An arginine on one strand of the target, a bacterial amino acid-binding protein, offers a binder both a long hydrocarbon stem to lean on and a positive charge to pair with. The starting design is an 80-residue minibinder that meets this strand and a second one. Every structure and outcome described here is a prediction, with no binding measurement behind it.

Target sequence: MILKRLSPGFAICKLPADAKLPDWSTQASLFFIARTDDELSIICPQSEVPAEIEASRDWICFRVDGDLDFEEIGVVARVSAPIADAGISLFLVSTHDRDYVLVHADNVTQAIDIYRDNGFTILNEDA

Starting binder sequence: SKSALERAMDHASDLIDELAEMGADKATLAVSALPDEITGKEFRELKKFVRDKAKSLGMKVELAFMGKLSAKEAKSLASQ

Modelled complex:
Amino acid sequence: MILKRLSPGFAICKLPADAKLPDWSTQASLFFIARTDDELSIICPQSEVPAEIEASRDWICFRVDGDLDFEEIGVVARVSAPIADAGISLFLVSTHDRDYVLVHADNVTQAIDIYRDNGFTILNEDA
Amino acid sequence: SKSALERAMDHASDLIDELAEMGADKATLAVSALPDEITGKEFRELKKFVRDKAKSLGMKVELAFMGKLSAKEAKSLASQ
């Protein structure tokens, strides 16, 4: 199973639940938006987020590549469990076609080592 | 009172309307509910609702689950 480390660092932004979507939240080709009763959550490349916005920055995004359709039920567990078992916090974004795992830069070297020990191939996105 | 599914539908509908107003032609939205709050059947209903609403506005919207996972939650997803 292949994990592709995406080039940009990502930010995780928490805005008030009743906030309007900011224009910067949708500018990149990849972004994730969730609204709940408690918050408006935005995950996007951190270069898109204005400096004055309070956000958790320096998240590294891994995209799950390969034959995901073979074992759809097990993919989420296989990419999440080794990292979580090591006590590393992660964010999971699971779409119909893709799974993404975000790990903070402080933990990324350990996460990569864990993935390699568990049979994953880690590739870098081309610059 | 509204169910978890109804609240998720309301939030998704509002976000789709906002995205359409901003001129977006595609987006990835996330469900706020954890897997144990919405059944697989309910998640399928939510996906259909989102797809149908986005199509009516000329948008392509992909529904995603987004959340922070503990080791216990990750193992629960793996067990059958």

The binder's first helix lies along the target's Leu21, Arg35 and Asp37. Its first strand forms backbone hydrogen bonds with the target's Ile33, and its second does so with Leu92 and Ser94. Its third helix rests near the target's Ala81 and Ala84. Each variant carries substitutions in the binder and is compared with the current lead, initially the starting design.

## Position 74

Q: What happens with leucine in place of Ala74, in the third helix?

A: The variant scores level with the current lead and is set aside. Alanine rests on the target's Ser80 and Ala81, while leucine keeps Ser80 and reaches Ala84 and Leu90 instead. The larger hydrophobic group fits, but brings no evident gain.

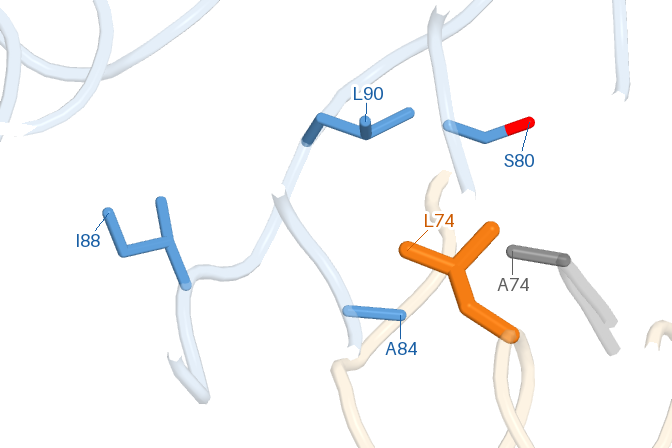
Leucine in place of Ala74 near the target's Ser80, Ala84, Ile88 and Leu90, with the old binder laid onto the new pose, the old side chain gray, the new one orange and target residues blue. Dashes in these pictures mark polar contacts in a single prediction; only those that persist from model to model count as bonds in the text.

## Position 62

Q: How does asparagine in place of Glu62, on the second strand, fare?

A: The calculation has no real preference, so glutamate stays. Glu62 lies against the target's Thr95, close to the like charge of Asp97. Asparagine removes that charge but only grazes His96 and Asp97, so relief from repulsion may be offset by lost packing.

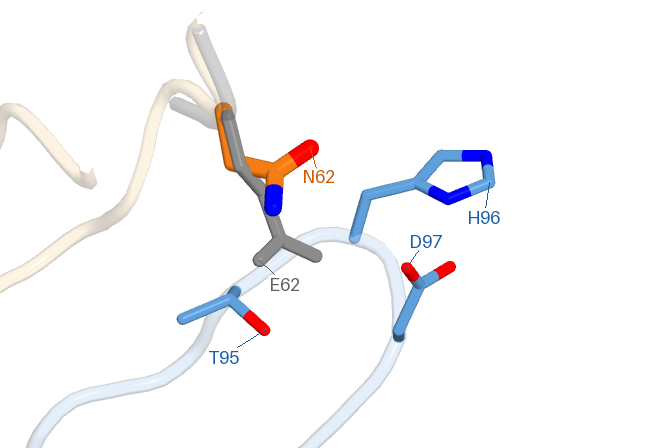
Asparagine in place of Glu62, with the target's Thr95, His96 and Asp97.

## Position 15

Q: What follows from phenylalanine in place of Leu15, in the first helix?

A: This variant is expected to be a weaker binder. Leucine nestles among the target's Leu21, Ile33, Ala34 and Arg35, whereas with phenylalanine no reliable pose emerges. A rigid ring may be the wrong shape for this space, although it is just as hydrophobic.

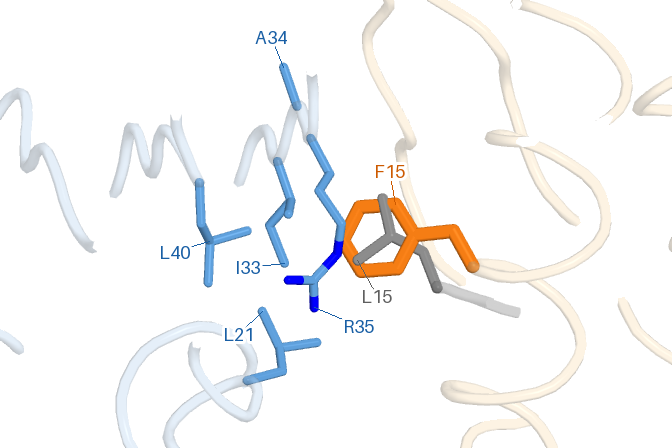
Phenylalanine in place of Leu15, with the target's Leu21, Ile33, Ala34, Arg35 and Leu40.

## Position 70

Q: Does threonine in place of Ser70, in a loop, make a difference?

A: The score is essentially unchanged, and serine is retained. Both residues merely brush the target's Ala84, so the added methyl group seems to have little to work with.

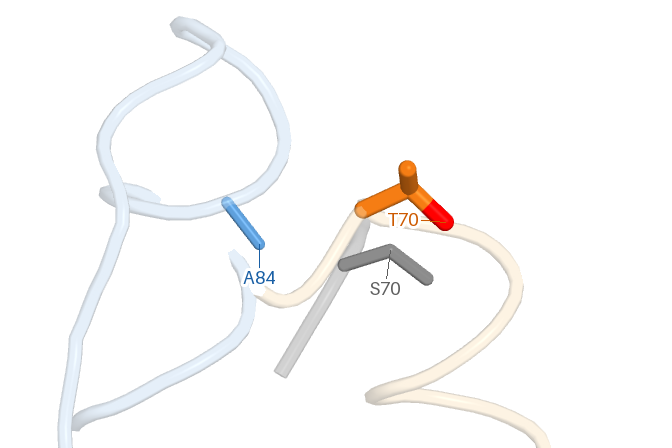
Threonine in place of Ser70, with the target's Ala84.

## Position 33

Q: What about glutamate in place of Ala33, in the loop after the first strand?

A: It is neither favored nor disfavored, and is not kept. Neither side chain makes lasting contact with the target, so the new charge probably faces solvent. The binder's Leu29 picks up the target's Ile33, with no visible benefit.

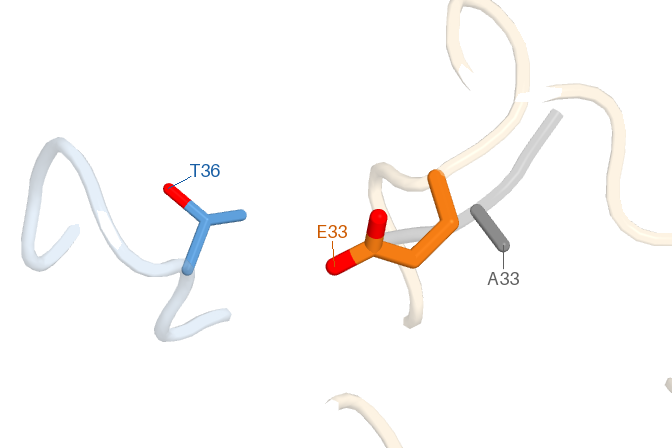
Glutamate in place of the binder's Ala33, with the target's Thr36.

## Position 63

Q: What does tyrosine in place of Leu63 do on the second strand?

A: The modelled interface holds steady, and leucine remains. Either residue only skims the target's Ser94, Thr95 and His96. Elsewhere the binder's Met22 and Met66 gain packing, while its Thr28 loses a backbone hydrogen bond to the target's Ile33, and these shifts may cancel.

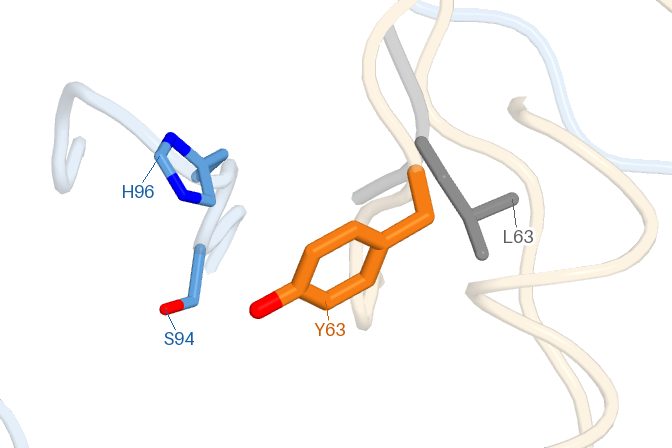
Tyrosine in place of Leu63, with the target's Ser94 and His96.

## Position 69

Q: How does isoleucine in place of Leu69, on the same strand, compare?

A: The two score about alike, so the current lead stands. Both fit against the target's Leu90 and Leu92, a hydrophobic patch that apparently accepts either shape. Isoleucine adds a backbone hydrogen bond to Leu90, while the binder's Ala78 loses touch with the target's Ala77.

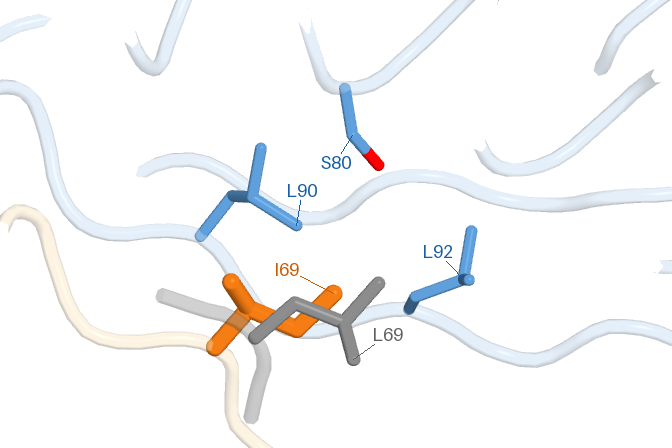
Isoleucine in place of Leu69, with the target's Ser80, Leu90 and Leu92.

## Position 18

Q: What comes of arginine in place of Glu18, in the first helix?

A: The calculation disfavors it. Glutamate forms a salt bridge with the target's Arg35, and both touches Leu21 and hydrogen bonds to its backbone. The arginine variant cannot be placed with confidence, plausibly because a positive charge now faces another positive charge.

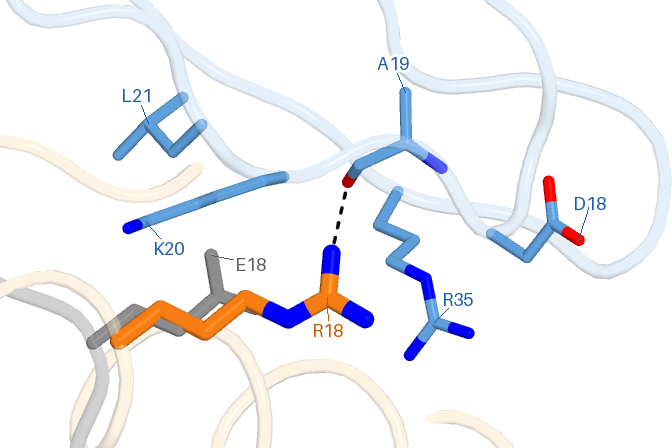
Arginine in place of Glu18, with the target's Asp18, Ala19, Lys20, Leu21 and Arg35.

## Positions 65 and 66

Q: What results from asparagine in place of Phe65 together with tryptophan in place of Met66?

A: The pair scores much like the current lead and is dropped. Asparagine gives up the ring's contact with the target's Leu92 but keeps the backbone hydrogen bond to Ser94. Tryptophan, like methionine, covers the target's Phe32, Ala34 and Ile43, and trades Val93 for Ile33, Ser41 and Phe91. There seems to be room for it, though opposing effects could be hidden in the pair.

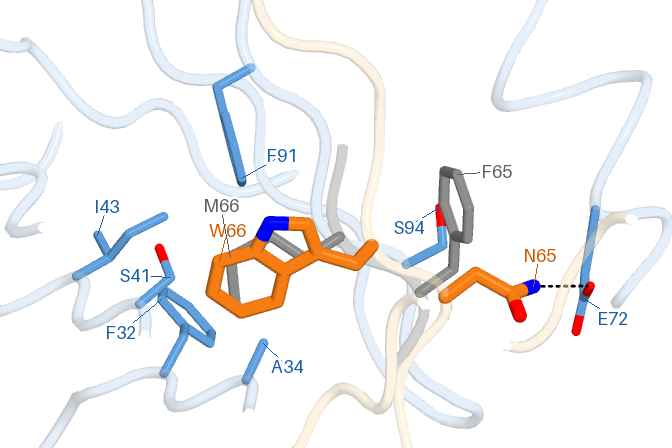
Asparagine in place of Phe65 and tryptophan in place of Met66, with the target's Phe32, Ala34, Ser41, Ile43, Glu72, Phe91 and Ser94.

## Position 65

Q: And lysine in place of Phe65, by itself?

A: The modelled interface improves, and this variant becomes the current lead. The backbone hydrogen bond to the target's Ser94 survives, while packing on Leu92 goes. The binder's Met22 and Leu29 gain contacts, but these also appear in variants that change nothing overall. The ring is evidently dispensable, yet the contacts do not explain lysine's advantage.

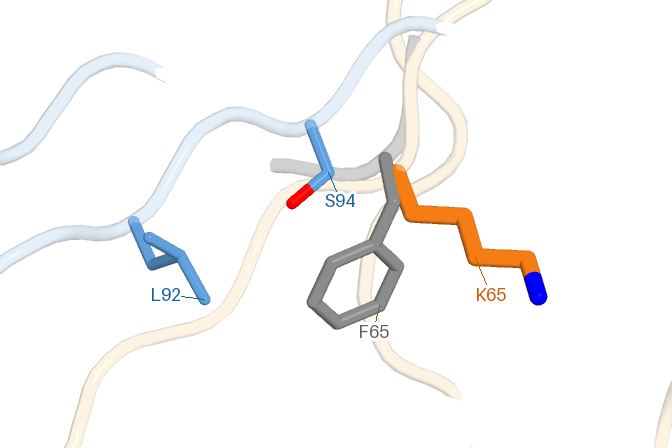
Lysine in place of Phe65, with the target's Leu92 and Ser94.

## Positions 27 and 64

Q: What is the effect of isoleucine in place of Ala27 with asparagine in place of Ala64?

A: The variant scores far below the current lead. The alanines, one on each strand, sit against the target's Phe31 and Thr95 respectively, and once both are replaced the binding pose is uncertain. Larger side chains may crowd the paired strands, but neither substitution can be singled out.

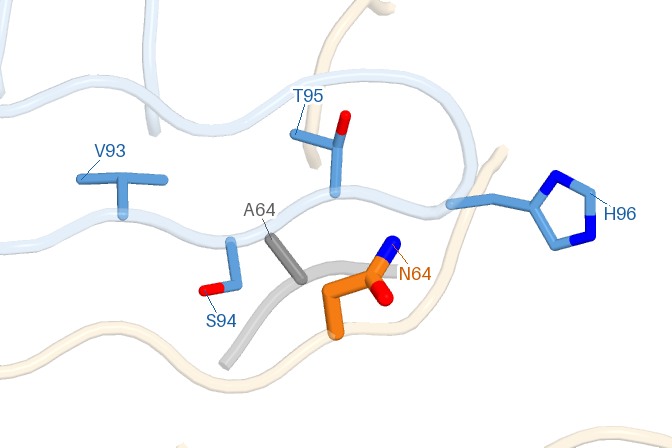
Asparagine in place of Ala64, with the target's Val93, Ser94, Thr95 and His96.

## Position 15 with an acid

Q: How does glutamate in place of Leu15 turn out?

A: A much weaker binder is expected. Leucine's packing on the target's Leu21, Ile33 and Arg35 gives way to no dependable pose. Although Arg35 is close, burying a carboxylate beside hydrophobic residues probably costs more than any charge pairing could repay.

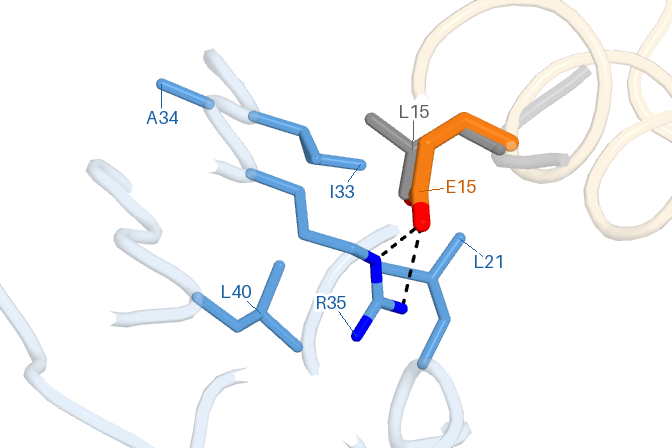
Glutamate in place of Leu15, with the target's Leu21, Ile33, Ala34, Arg35 and Leu40.

## Positions 11 and 30

Q: What do asparagine in place of His11 and valine in place of Ala30 do together?

A: The modelled interface deteriorates. In the first helix, asparagine preserves histidine's contacts with the target's Arg35, Thr36 and Asp37 side chain, but loses the hydrogen bond to the Asp37 backbone. On the first strand, valine loses alanine's backbone hydrogen bond to the target's Ile33. Either loss could be responsible, and new contacts from the third helix do not compensate.

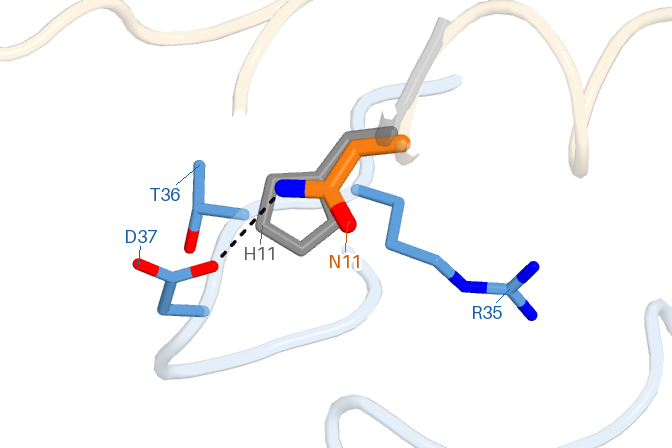
Asparagine in place of His11, with the target's Arg35, Thr36 and Asp37.

## Position 32

Q: What happens with proline in place of Ser32, at the end of the first strand?

A: This variant is strongly favored by the calculation and takes over as the current lead. Serine has by now no consistent contact with the target, whereas proline settles against Thr36. Its ring supplies a small hydrophobic surface and restricts the backbone, which may hold the strand end in a suitable shape.

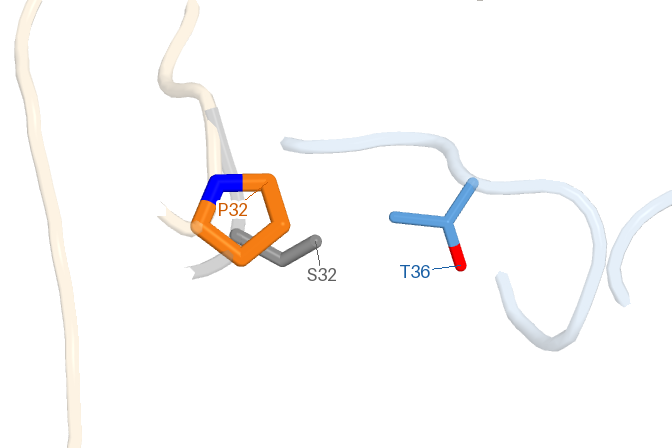
Proline in place of Ser32, with the target's Thr36.

## Positions 64 and 65

Q: How do leucine in place of Ala64 and isoleucine in place of Lys65 fare?

A: Together they score far below the current lead. Alanine touches the target's Thr95 and lysine's backbone bonds to Ser94, but the variant has no trustworthy pose. Both variants that enlarge position 64 do badly, which suggests crowding, although each carries another substitution.

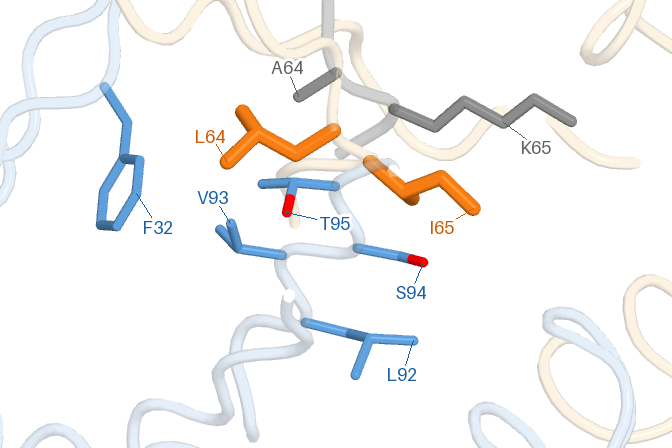
Leucine in place of Ala64 and isoleucine in place of Lys65, with the target's Phe32, Leu92, Val93, Ser94 and Thr95.

## Position 19

Q: What follows from alanine in place of Leu19, in the first helix?

A: The modelled interface deteriorates sharply. Leucine presses against the target's Leu21, which alanine can hardly reach. The binder's Leu29 and Met66 also lose contact with the target's Ile33 and Phe91, so this leucine may help seat the wider interface.

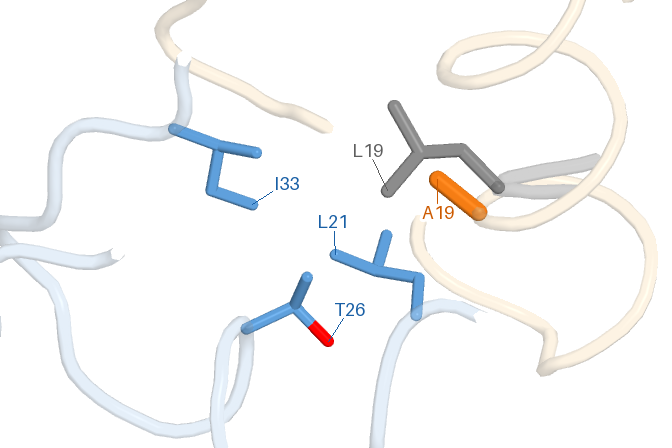
Alanine in place of Leu19, with the target's Leu21, Thr26 and Ile33.

## Position 7

Q: What does tyrosine in place of Arg7, early in the first helix, do?

A: The variant is predicted to be a weaker binder. Arginine forms a salt bridge with the target's Asp37, while uncharged tyrosine makes only glancing contact. Losing the charge pair is the likely cause, despite new packing between the binder's Leu34 and the target's Leu92.

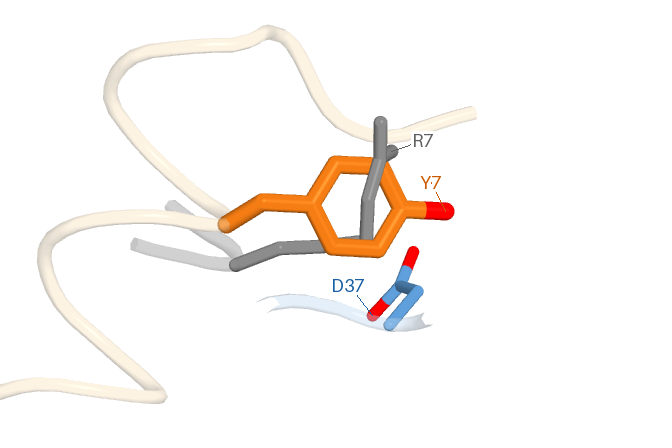
Tyrosine in place of Arg7, with the target's Asp37.

## Positions 15 and 70

Q: What comes of methionine in place of Leu15 with aspartate in place of Ser70?

A: The calculation disfavors the pair. Methionine keeps leucine's contact with the target's Arg35 but lets go of Leu21 and Ile33. Aspartate, like serine, scarcely meets the target's Ala84. The thinner packing at position 15 is the likelier cause, though the substitutions are not tested apart.

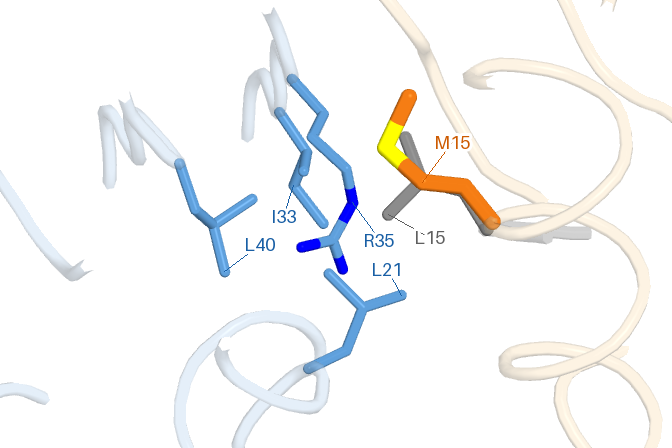
Methionine in place of Leu15, with the target's Leu21, Ile33, Arg35 and Leu40.

## Positions 48 and 64

Q: What results from glutamate in place of Lys48 with glycine in place of Ala64?

A: The variant scores above the current lead and replaces it. Position 48, in the second helix, has no stable target contact with either charge. Glycine gives up alanine's packing on the target's Thr95, while the binder's Met66 gains the target's Ala34 and Ser41. Removing a methyl group may let the strand settle closer, but the charge reversal could also contribute.

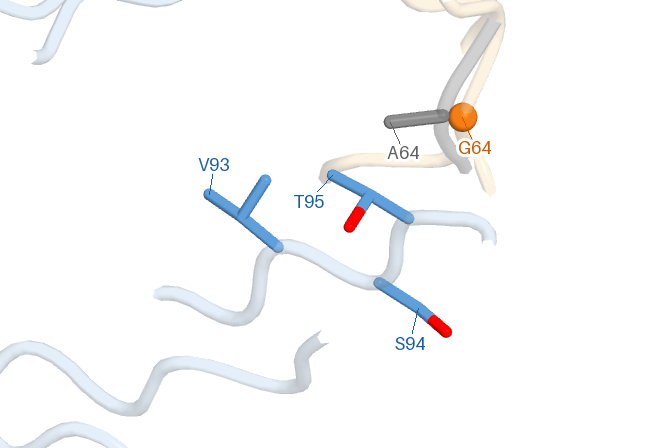
Glycine in place of Ala64, with the target's Val93, Ser94 and Thr95.

## What the target asks of a binder

The best design overall carries proline in place of Ser32, glutamate in place of Lys48, glycine in place of Ala64 and lysine in place of Phe65. It scores far above the start, and its interface is predicted with confidence.

Final binder sequence: SKSALERAMDHASDLIDELAEMGADKATLAVPALPDEITGKEFRELKEFVRDKAKSLGMKVELGKMGKLSAKEAKSLASQ

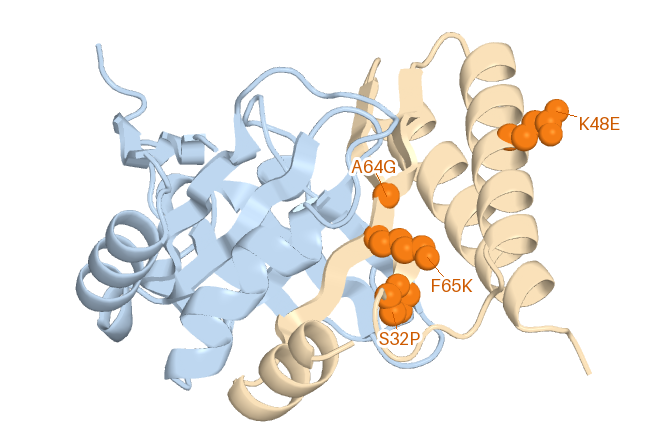
The whole final complex, with the target pale blue, the binder pale orange and the side chains that differ from the start as orange spheres.

Along the binder's first helix, the predictions favor leucines at 15 and 19 against the target's Leu21, with complementary charges on either side: Glu18 for the target's Arg35, and Arg7 for its Asp37. The binder's His11 also hydrogen bonds to that aspartate.

Along the strands, they favor preserving backbone hydrogen bonds from binder positions 28 and 30 to the target's Ile33, and from 65, 67 and 69 to its Ser94, Leu92 and Leu90. Proline is preferred at binder position 32, lysine at 65 and, less certainly, a very small residue at 64, while 66 and 69 supply hydrophobic packing. The substitutions tried singly at 33, 62, 63, 70 and 74 make little difference.

The predictions argue against a ring or an acid at binder position 15, shortening Leu19, reversing the charge of Glu18 or removing that of Arg7. On the evidence of paired substitutions only, they also discourage added bulk at 27, 30 and 64.